The target was a cupin domain-containing protein from Nocardioides.

Target sequence: MSAKEDGRVDLTRVAAELVGDLGNHASGRTARTIVHGSGLRTVVMALDTGRELADHKAPGPAVLQVLRGELELRWEGEVAVLREGELIPIPDAIHAVHAQTRCAFMLSVALPSA

Starting nanobody, numbered sequentially along the chain: EVQLVESGGGLVQPGGSLRLSCAASDYTFDDYNMGWYRQAPGKGREFVAAISFLGFPEYADSVKGRFTISRDNSKNTVYLQMNSLRAEDTAVYYCAAIREDSDEPDYWGQGTQVTVSS

Folding the sequences together gives this model.
């Protein structure tokens, strides 16, 4: 249950829901913001096998945590293979995410103040 | 309700460049993925590019490497830099706002014409 009364979120349930919903998305991707703060944004995203988040640079310091499945983080010729339960600080470099399996992961990004 | 206003369209020669802008009127802009779609005469509206609030871009294969989407959340504005333009890029370009859990836009701009011609 993804209850919002005190802001608590069941990440295992969110990950399962988003992966289960992938068949309803032609893009093979869906997401749900779970923390929308003035200085922090946390989003759970799901990707179908073989889908990719294209090269870009994070808007601030960020971490990626795999909730389900397996993915690759790629940057500057490096590749990190990440599985359920693993977390990696996103490098301050152009990077891409590639789904090795159907997967769900959480992105937490520190945002600059306006 | 989100209102979207495109600008920057025009006439350009093949190989030229244009930069499109889309200003959003709603302060909830950063809850949306922003996208660009285009429609050539007699054809359906097709996806060009999208960018999430966190800056993850996506491109149609036909524009990859030539177009760059970006957003400035402090100005509620999304941009499309179009380089190496070709005749087949001629279309009306529409800005769109898409919920993060949807493949279909909720809101559309009125469009701006891009014409690539000698």
């Amino acid at each position: 249950m993804s209850a919002k009364e005190d802001g608590r979120v069941d990440l295992t349930r969110v990950a399962a829901e988003l992966v289960g919903d992938l068949g309803n998305h032609a893009s093979g991707r869906t997401a749900r913001t779970i923390v929308h703060g003035s200085g922090l944004r946390t989003v759970v995203m799901a990707l179908d096998t073989g889908r990719e988040l294209a090269d870009h640079k994070a808007p601030g310091p960020a971490v990626l945590q795999v909730l389900r499945g397996e993915l690759e983080l790629r940057w500057e010729g490096e590749v990190a293979v990440l599985r359920e339960g693993e977390l990696i600080p996103i490098p301050d470099a152009i990077h891409a995410v590639h789904a090795q399996t159907r997967c769900a992961f959480m992105l937490s990004v520190a945002l600059p103040s306006a | 309700e989100v209102q979207l206003v495109e600008s920057g369209g025009g006439l350009v020669q093949p190989g030229g460049s244009l930069r499109l802008s889309c200003a959003a009127s709603d302060y909830t802009f950063d809850d949306y993925n922003m996208g660009w779609y285009r429609q050539a005469p007699g054809k359906g509206r097709e996806f060009v590019a999208a960018i999430s609030f966190l800056g993850f871009p996506e491109y149609a294969d036909s524009v990859k490497g030539r177009f760059t989407i970006s957003r400035d959340n402090s100005k509620n504005t999304v941009y499309l830099q179009m380089n190496s333009l070709r005749a087949e890029d001629t279309a009306v370009y529409y800005c769109a706002a898409i919920r993060e859990d949807s493949d279909e836009p909720d809101y559309w701009g009125q469009g701006t014409q891009v014409t690539v011609s000698s």

All structures and binding changes described here came from computational prediction rather than experiment.

The first candidate, P57I with E58F in the binder's CDR2, was predicted to destabilize the complex. Pro57 had rested on the target's His56, whereas Ile57 lay against target Ala54 and shared a backbone hydrogen bond with it. Phe58 traded a salt bridge to target Arg29 for packing on Arg29, Met45 and Leu53. The pose shifted and CDR3 lost contacts, which may have outweighed the new packing. The starting sequence remained the working design.

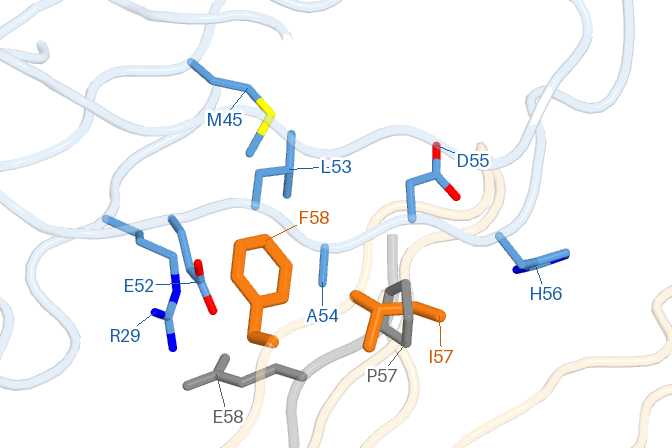
P57I and E58F near target Arg29, Met45, Leu53, Ala54 and His56, with old side chains gray, new ones orange and target residues blue. These views use one predicted model apiece and draw its polar contacts as dashes; the text counts only contacts that most of the models share.

Combining F53L in CDR2 with D101F in CDR3 was predicted to destabilize the complex severely. The binder's Phe53 had packed on target Arg41 and Leu111, while its Asp101 only grazed the target. The candidate could not be placed reliably, leaving the cause unclear.

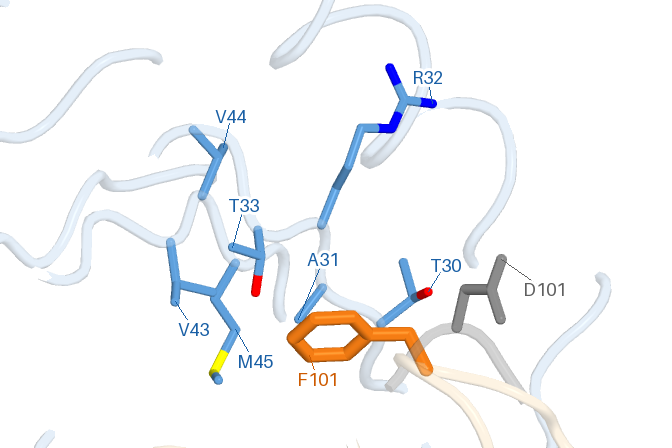
D101F, overlaid on the earlier pose, near target Thr30, Ala31 and Arg32.

For D31E in CDR1 with D103R in CDR3, the prediction was strong destabilization. The binder's Asp31 had hydrogen-bonded to target His36, and its Asp103 to the backbone of target Ala26 and Ser27 and the Ser27 side chain. No dependable pose emerged, but a long, positive arginine seemed a poor substitute for a short carboxylate at that loop.

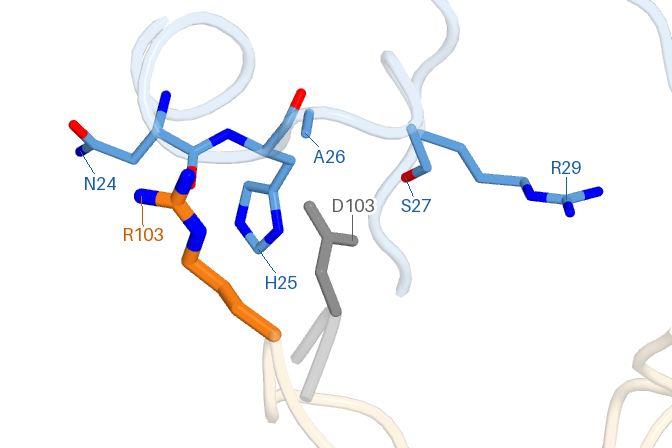
D103R, overlaid on the earlier pose, beside target His25, Ala26 and Ser27.

M34L, F56Y and E58F together were predicted to stabilize the complex. Binder position 34, in CDR1, had no lasting target contact as either residue. In CDR2, Tyr56 kept the phenylalanine's packing on target Leu53, His56 and Leu107 and added a hydrogen bond to target His95. Phe58 again gave up the salt bridge, lying on target Arg29 and Leu53, and the framework's Lys64 paired with target Glu52. Two aromatic rings plausibly suited this largely nonpolar patch, though no single mutation could be credited. This became the working design.

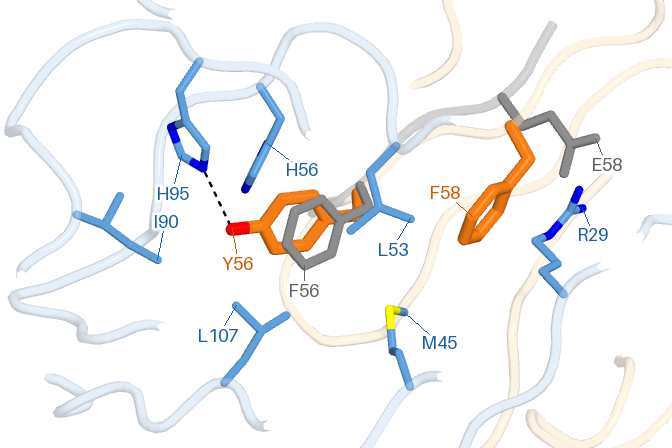
F56Y and E58F among target Arg29, Leu53, His56, His95 and Leu107.

Pairing D30S in CDR1 with the reversion Y56F gave a large predicted destabilization. Ser30 kept a backbone hydrogen bond to target Arg41 but lost the aspartate's salt bridge and packing there. Phe56, lacking a hydroxyl, no longer bonded to target His95. Either loss could have mattered, as could two hydrogen bonds lost from CDR3.

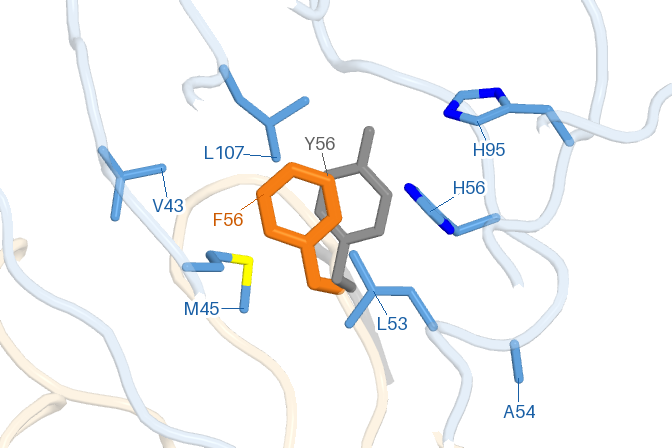
Y56F with target Leu53, His56, His95 and Leu107.

The CDR3 mutations D101V and D103W were predicted to destabilize the complex greatly. The binder's Asp101 had made little contact, but its Asp103 had been hydrogen-bonded to target Ala26 and Ser27, a role that tryptophan was unlikely to fill. The new pose was too uncertain to confirm this.

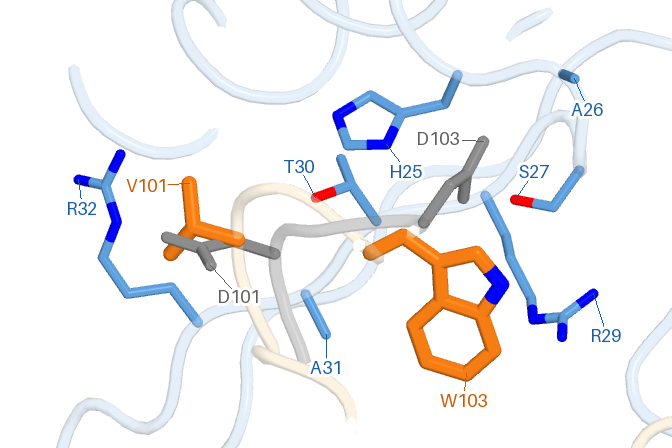
D101V and D103W, overlaid on the earlier pose, near target His25, Ser27 and Ala31.

G55N alone, in CDR2, was predicted to destabilize the complex. Gly55 had made a backbone hydrogen bond to target His56, and Asn55 bonded instead to the backbone of target Lys57. The binder also lost bonds from Tyr56, Glu100 and Asp103. Despite new ones elsewhere, the asparagine appeared to unsettle the fit in this background.

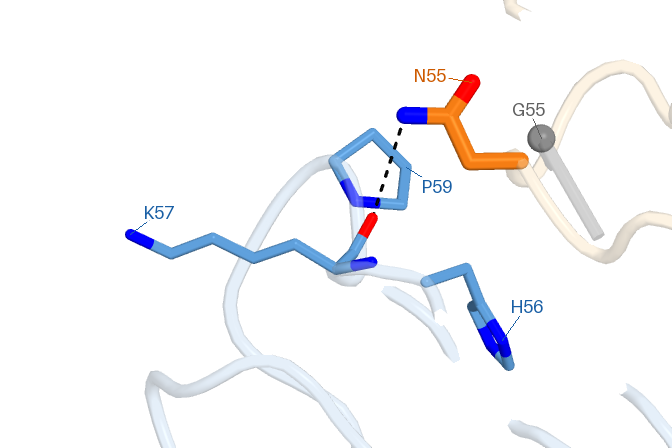
G55N beside target His56, Lys57 and Pro59.

A large destabilization was predicted for L54W with Y56I, both in CDR2. Trp54 touched more of the target than the leucine had, adding Val43, Leu107 and Ser108, but lost a backbone bond to target His56. Ile56 reached target Met45 while giving up His95 and Leu107. The binder's Lys64 and Glu100 lost contacts too, suggesting that the redistributed bulk disturbed the wider interface.

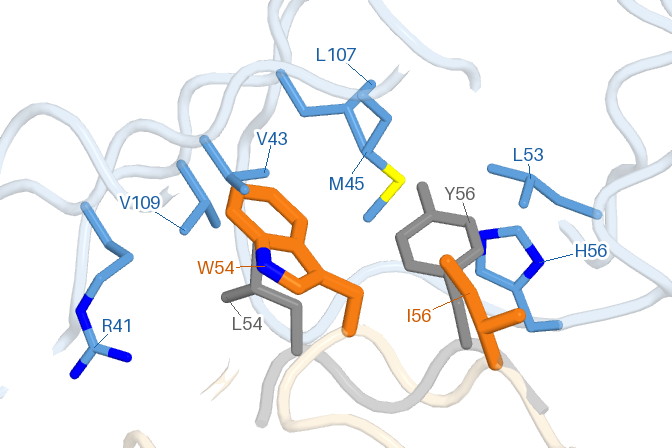
L54W and Y56I against target Arg41, Val43, Met45, Leu53 and Leu107.

With L54I and D103R, the complex was predicted to be far less stable. Ile54 still packed on target Arg41 but lost the leucine's contact with Val109 and its backbone bond to target His56. Arg103 formed a salt bridge with target Asp21, which apparently did not make up for the lost hydrogen bonds to Ala26 and Ser27.

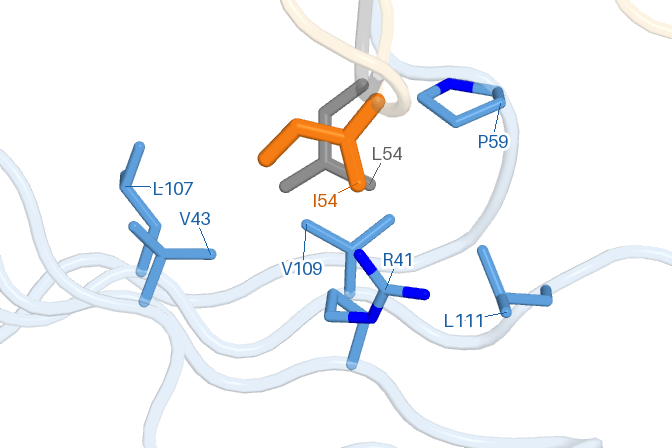
L54I near target Arg41, Val43 and Val109.

D101S with S102G in CDR3 was predicted to destabilize the complex. Before and after, both binder positions merely brushed target His25, and position 101 also Thr30 and Ala31. The contacts did not explain the result, though glycine may have loosened the loop.

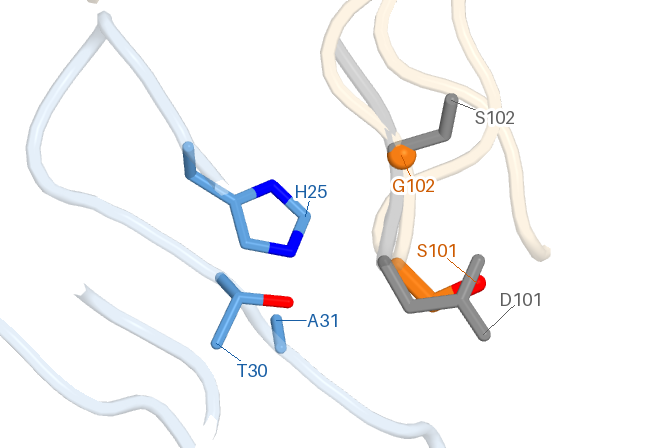
D101S and S102G near target His25, Thr30 and Ala31.

The single CDR1 mutation N33L was predicted to stabilize the complex. Asn33 had no persistent target contact, and Leu33 only skimmed target Arg29. The benefit may have been indirect, since the binder's nearby Asp31 gained a hydrogen bond to target His36 and a salt bridge to Arg41. Leu33 joined the working design.

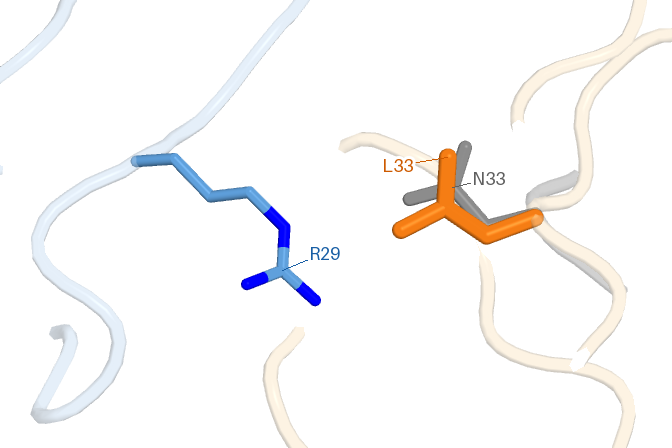
N33L next to target Arg29.

Stabilization was predicted when G55N was combined with P57T in CDR2. Where the glycine now made scant contact, Asn55 bonded to the backbone of target Lys57. Thr57 kept the proline's backbone bond to target Ala54 and replaced its packing with hydrogen bonds to the Ala54 and Asp55 backbone. Since G55N had been unfavorable earlier, its effect may have depended on the binder's Thr57 or Leu33, or the threonine may have carried the gain. Both mutations were kept.

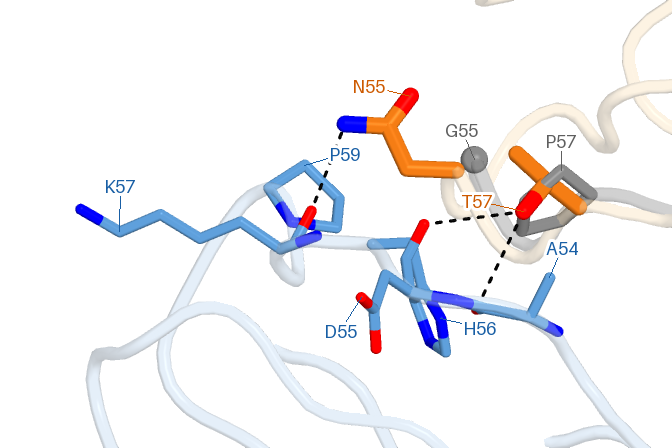
G55N and P57T along target Ala54, Asp55, His56 and Lys57.

F53L with T57I, both in CDR2, was predicted to stabilize the complex. Leu53 packed on target Arg41 as the phenylalanine had. Ile57 retained the backbone bond to target Ala54 and exchanged the threonine's other hydrogen bonds for packing on target Ala54 and His56, so nonpolar contact seemed to serve there too. The binder's Asp31 also gained a bond to target Thr33. Both mutations, each previously part of an unfavorable pair, entered the working design.

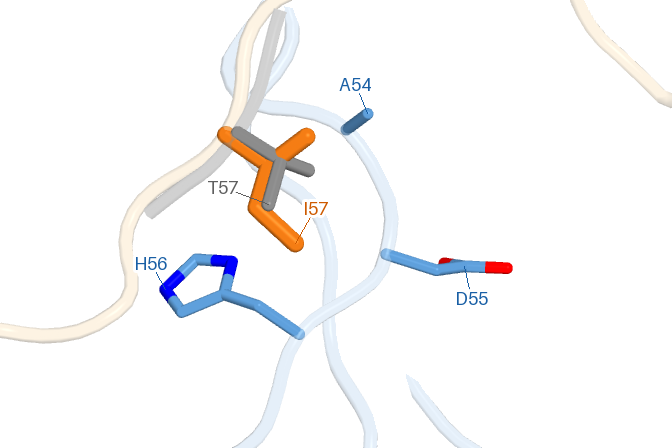
T57I beside target Ala54, Asp55 and His56.

On its own, D103R in CDR3 was predicted to destabilize the complex sharply. Arg103 lay against target Asn24 and His25 but made none of the aspartate's hydrogen bonds to Ala26 and Ser27. This isolated the mutation and supported the idea that the target loop favored a compact hydrogen-bond acceptor.

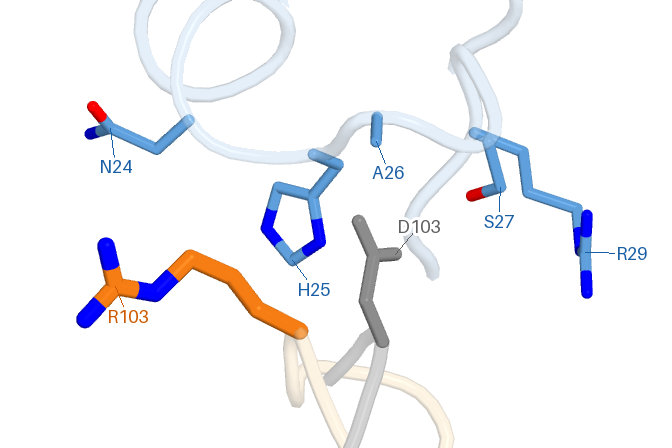
D103R at target Asn24, His25, Ala26 and Ser27.

D30W, F58N and S102Y, one in each CDR, brought a large predicted destabilization. They removed the binder's Asp30 salt bridge to target Arg41 and the Phe58 ring that covered target Arg29, Met45 and Leu53, and added bulk at the peripheral position 102. Without a trustworthy pose, their effects could not be separated.

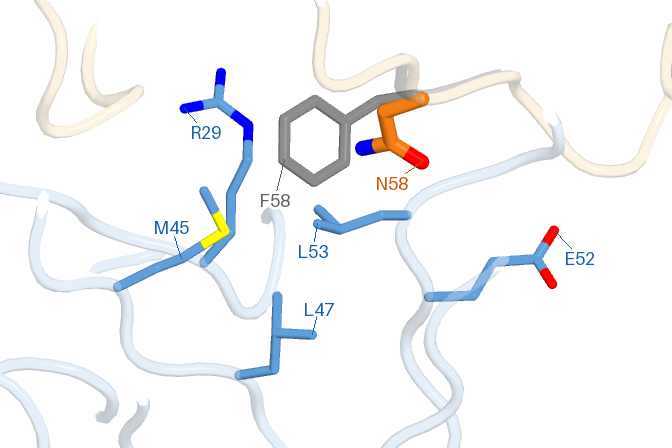
F58N, overlaid on the earlier pose, near target Arg29, Met45 and Leu53.

D31Y with the reversions N55G and I57P was predicted to destabilize the complex heavily. Tyr31 packed on target Thr33 and His36 but lost the aspartate's hydrogen bonds to them and its salt bridge to Arg41. Gly55 gave up contact with target Lys57 and Pro59, while Pro57 matched the isoleucine's contacts. The lost polar interactions were a likely cause.

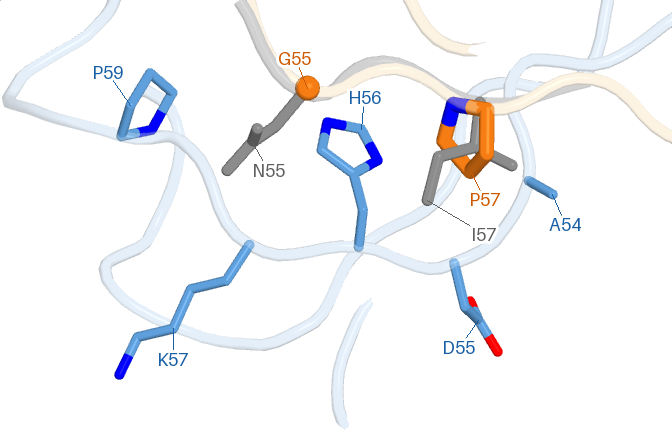
N55G and I57P along target Ala54, His56, Lys57 and Pro59.

For Y59R in CDR2 and S102L in CDR3, strong destabilization was predicted. Tyr59 had packed on target Ala54, which Arg59 hardly reached, and Leu102 lost the serine's faint contacts with target His25 and Arg29. The binder's Asp31 also lost its bond to target Thr33. These modest changes did not fully account for so large an effect.

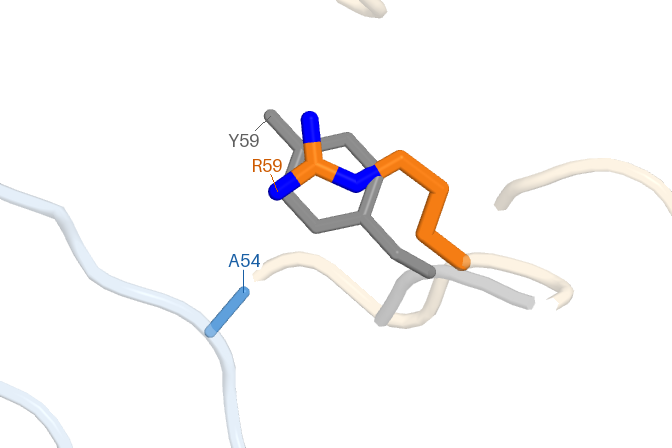
Y59R next to target Ala54.

Y56T in CDR2 together with D101F in CDR3 was predicted to destabilize the complex drastically. The binder's Tyr56 had spanned target Met45, Leu53, His56 and Leu107, probably too broad a patch for threonine, while its Asp101 had made only glancing contact. No credible pose was found, so either mutation could have been responsible.

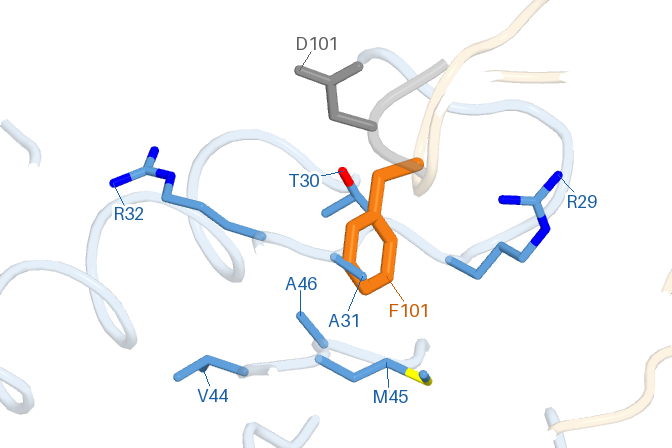
D101F, overlaid on the earlier pose, near target Arg29, Thr30 and Ala31.

The best design overall was the working design that followed F53L and T57I. Relative to the start it carried N33L, M34L, F53L, G55N, F56Y, P57I and E58F, and it was predicted to form a far more stable complex, with a confidently modelled interface.

Final sequence: EVQLVESGGGLVQPGGSLRLSCAASDYTFDDYLLGWYRQAPGKGREFVAAISLLNYIFYADSVKGRFTISRDNSKNTVYLQMNSLRAEDTAVYYCAAIREDSDEPDYWGQGTQVTVSS

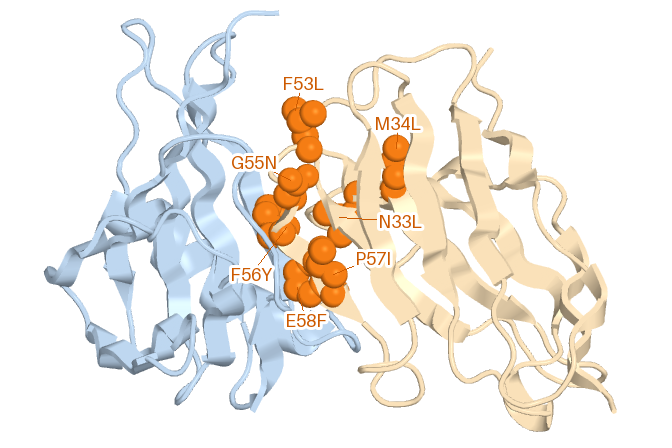
The whole final complex, with the target pale blue, the binder pale orange and side chains that differ from the start as orange spheres.

The predictions favored a nonpolar CDR2 flanked by acidic anchors. In the binder, that meant Leu53 and Leu54 against target Arg41, with Leu54 reaching Val43 and Val109, and aromatic Tyr56 and Phe58 over the target patch around Met45 and Leu53. The binder's Asn55, Ile57 and Tyr59 lined the target loop from Ala54 to Pro59, and its Lys64 paired with target Glu52. Leucine was favored at binder position 33 despite little direct contact.

Among the anchors, the binder's Asp30 and Asp31 paired with target Arg41, its Glu100 (never varied) held target Ala31 to Thr33, and its Asp103 bonded to target Ala26 and Ser27. The clearest mutation to avoid was D103R. Candidates that replaced the binder's Asp30, Asp31, Leu54, Tyr56, Phe58 or Tyr59, or altered its lightly contacting Asp101 and Ser102, were also disfavored, although each carried more than one mutation.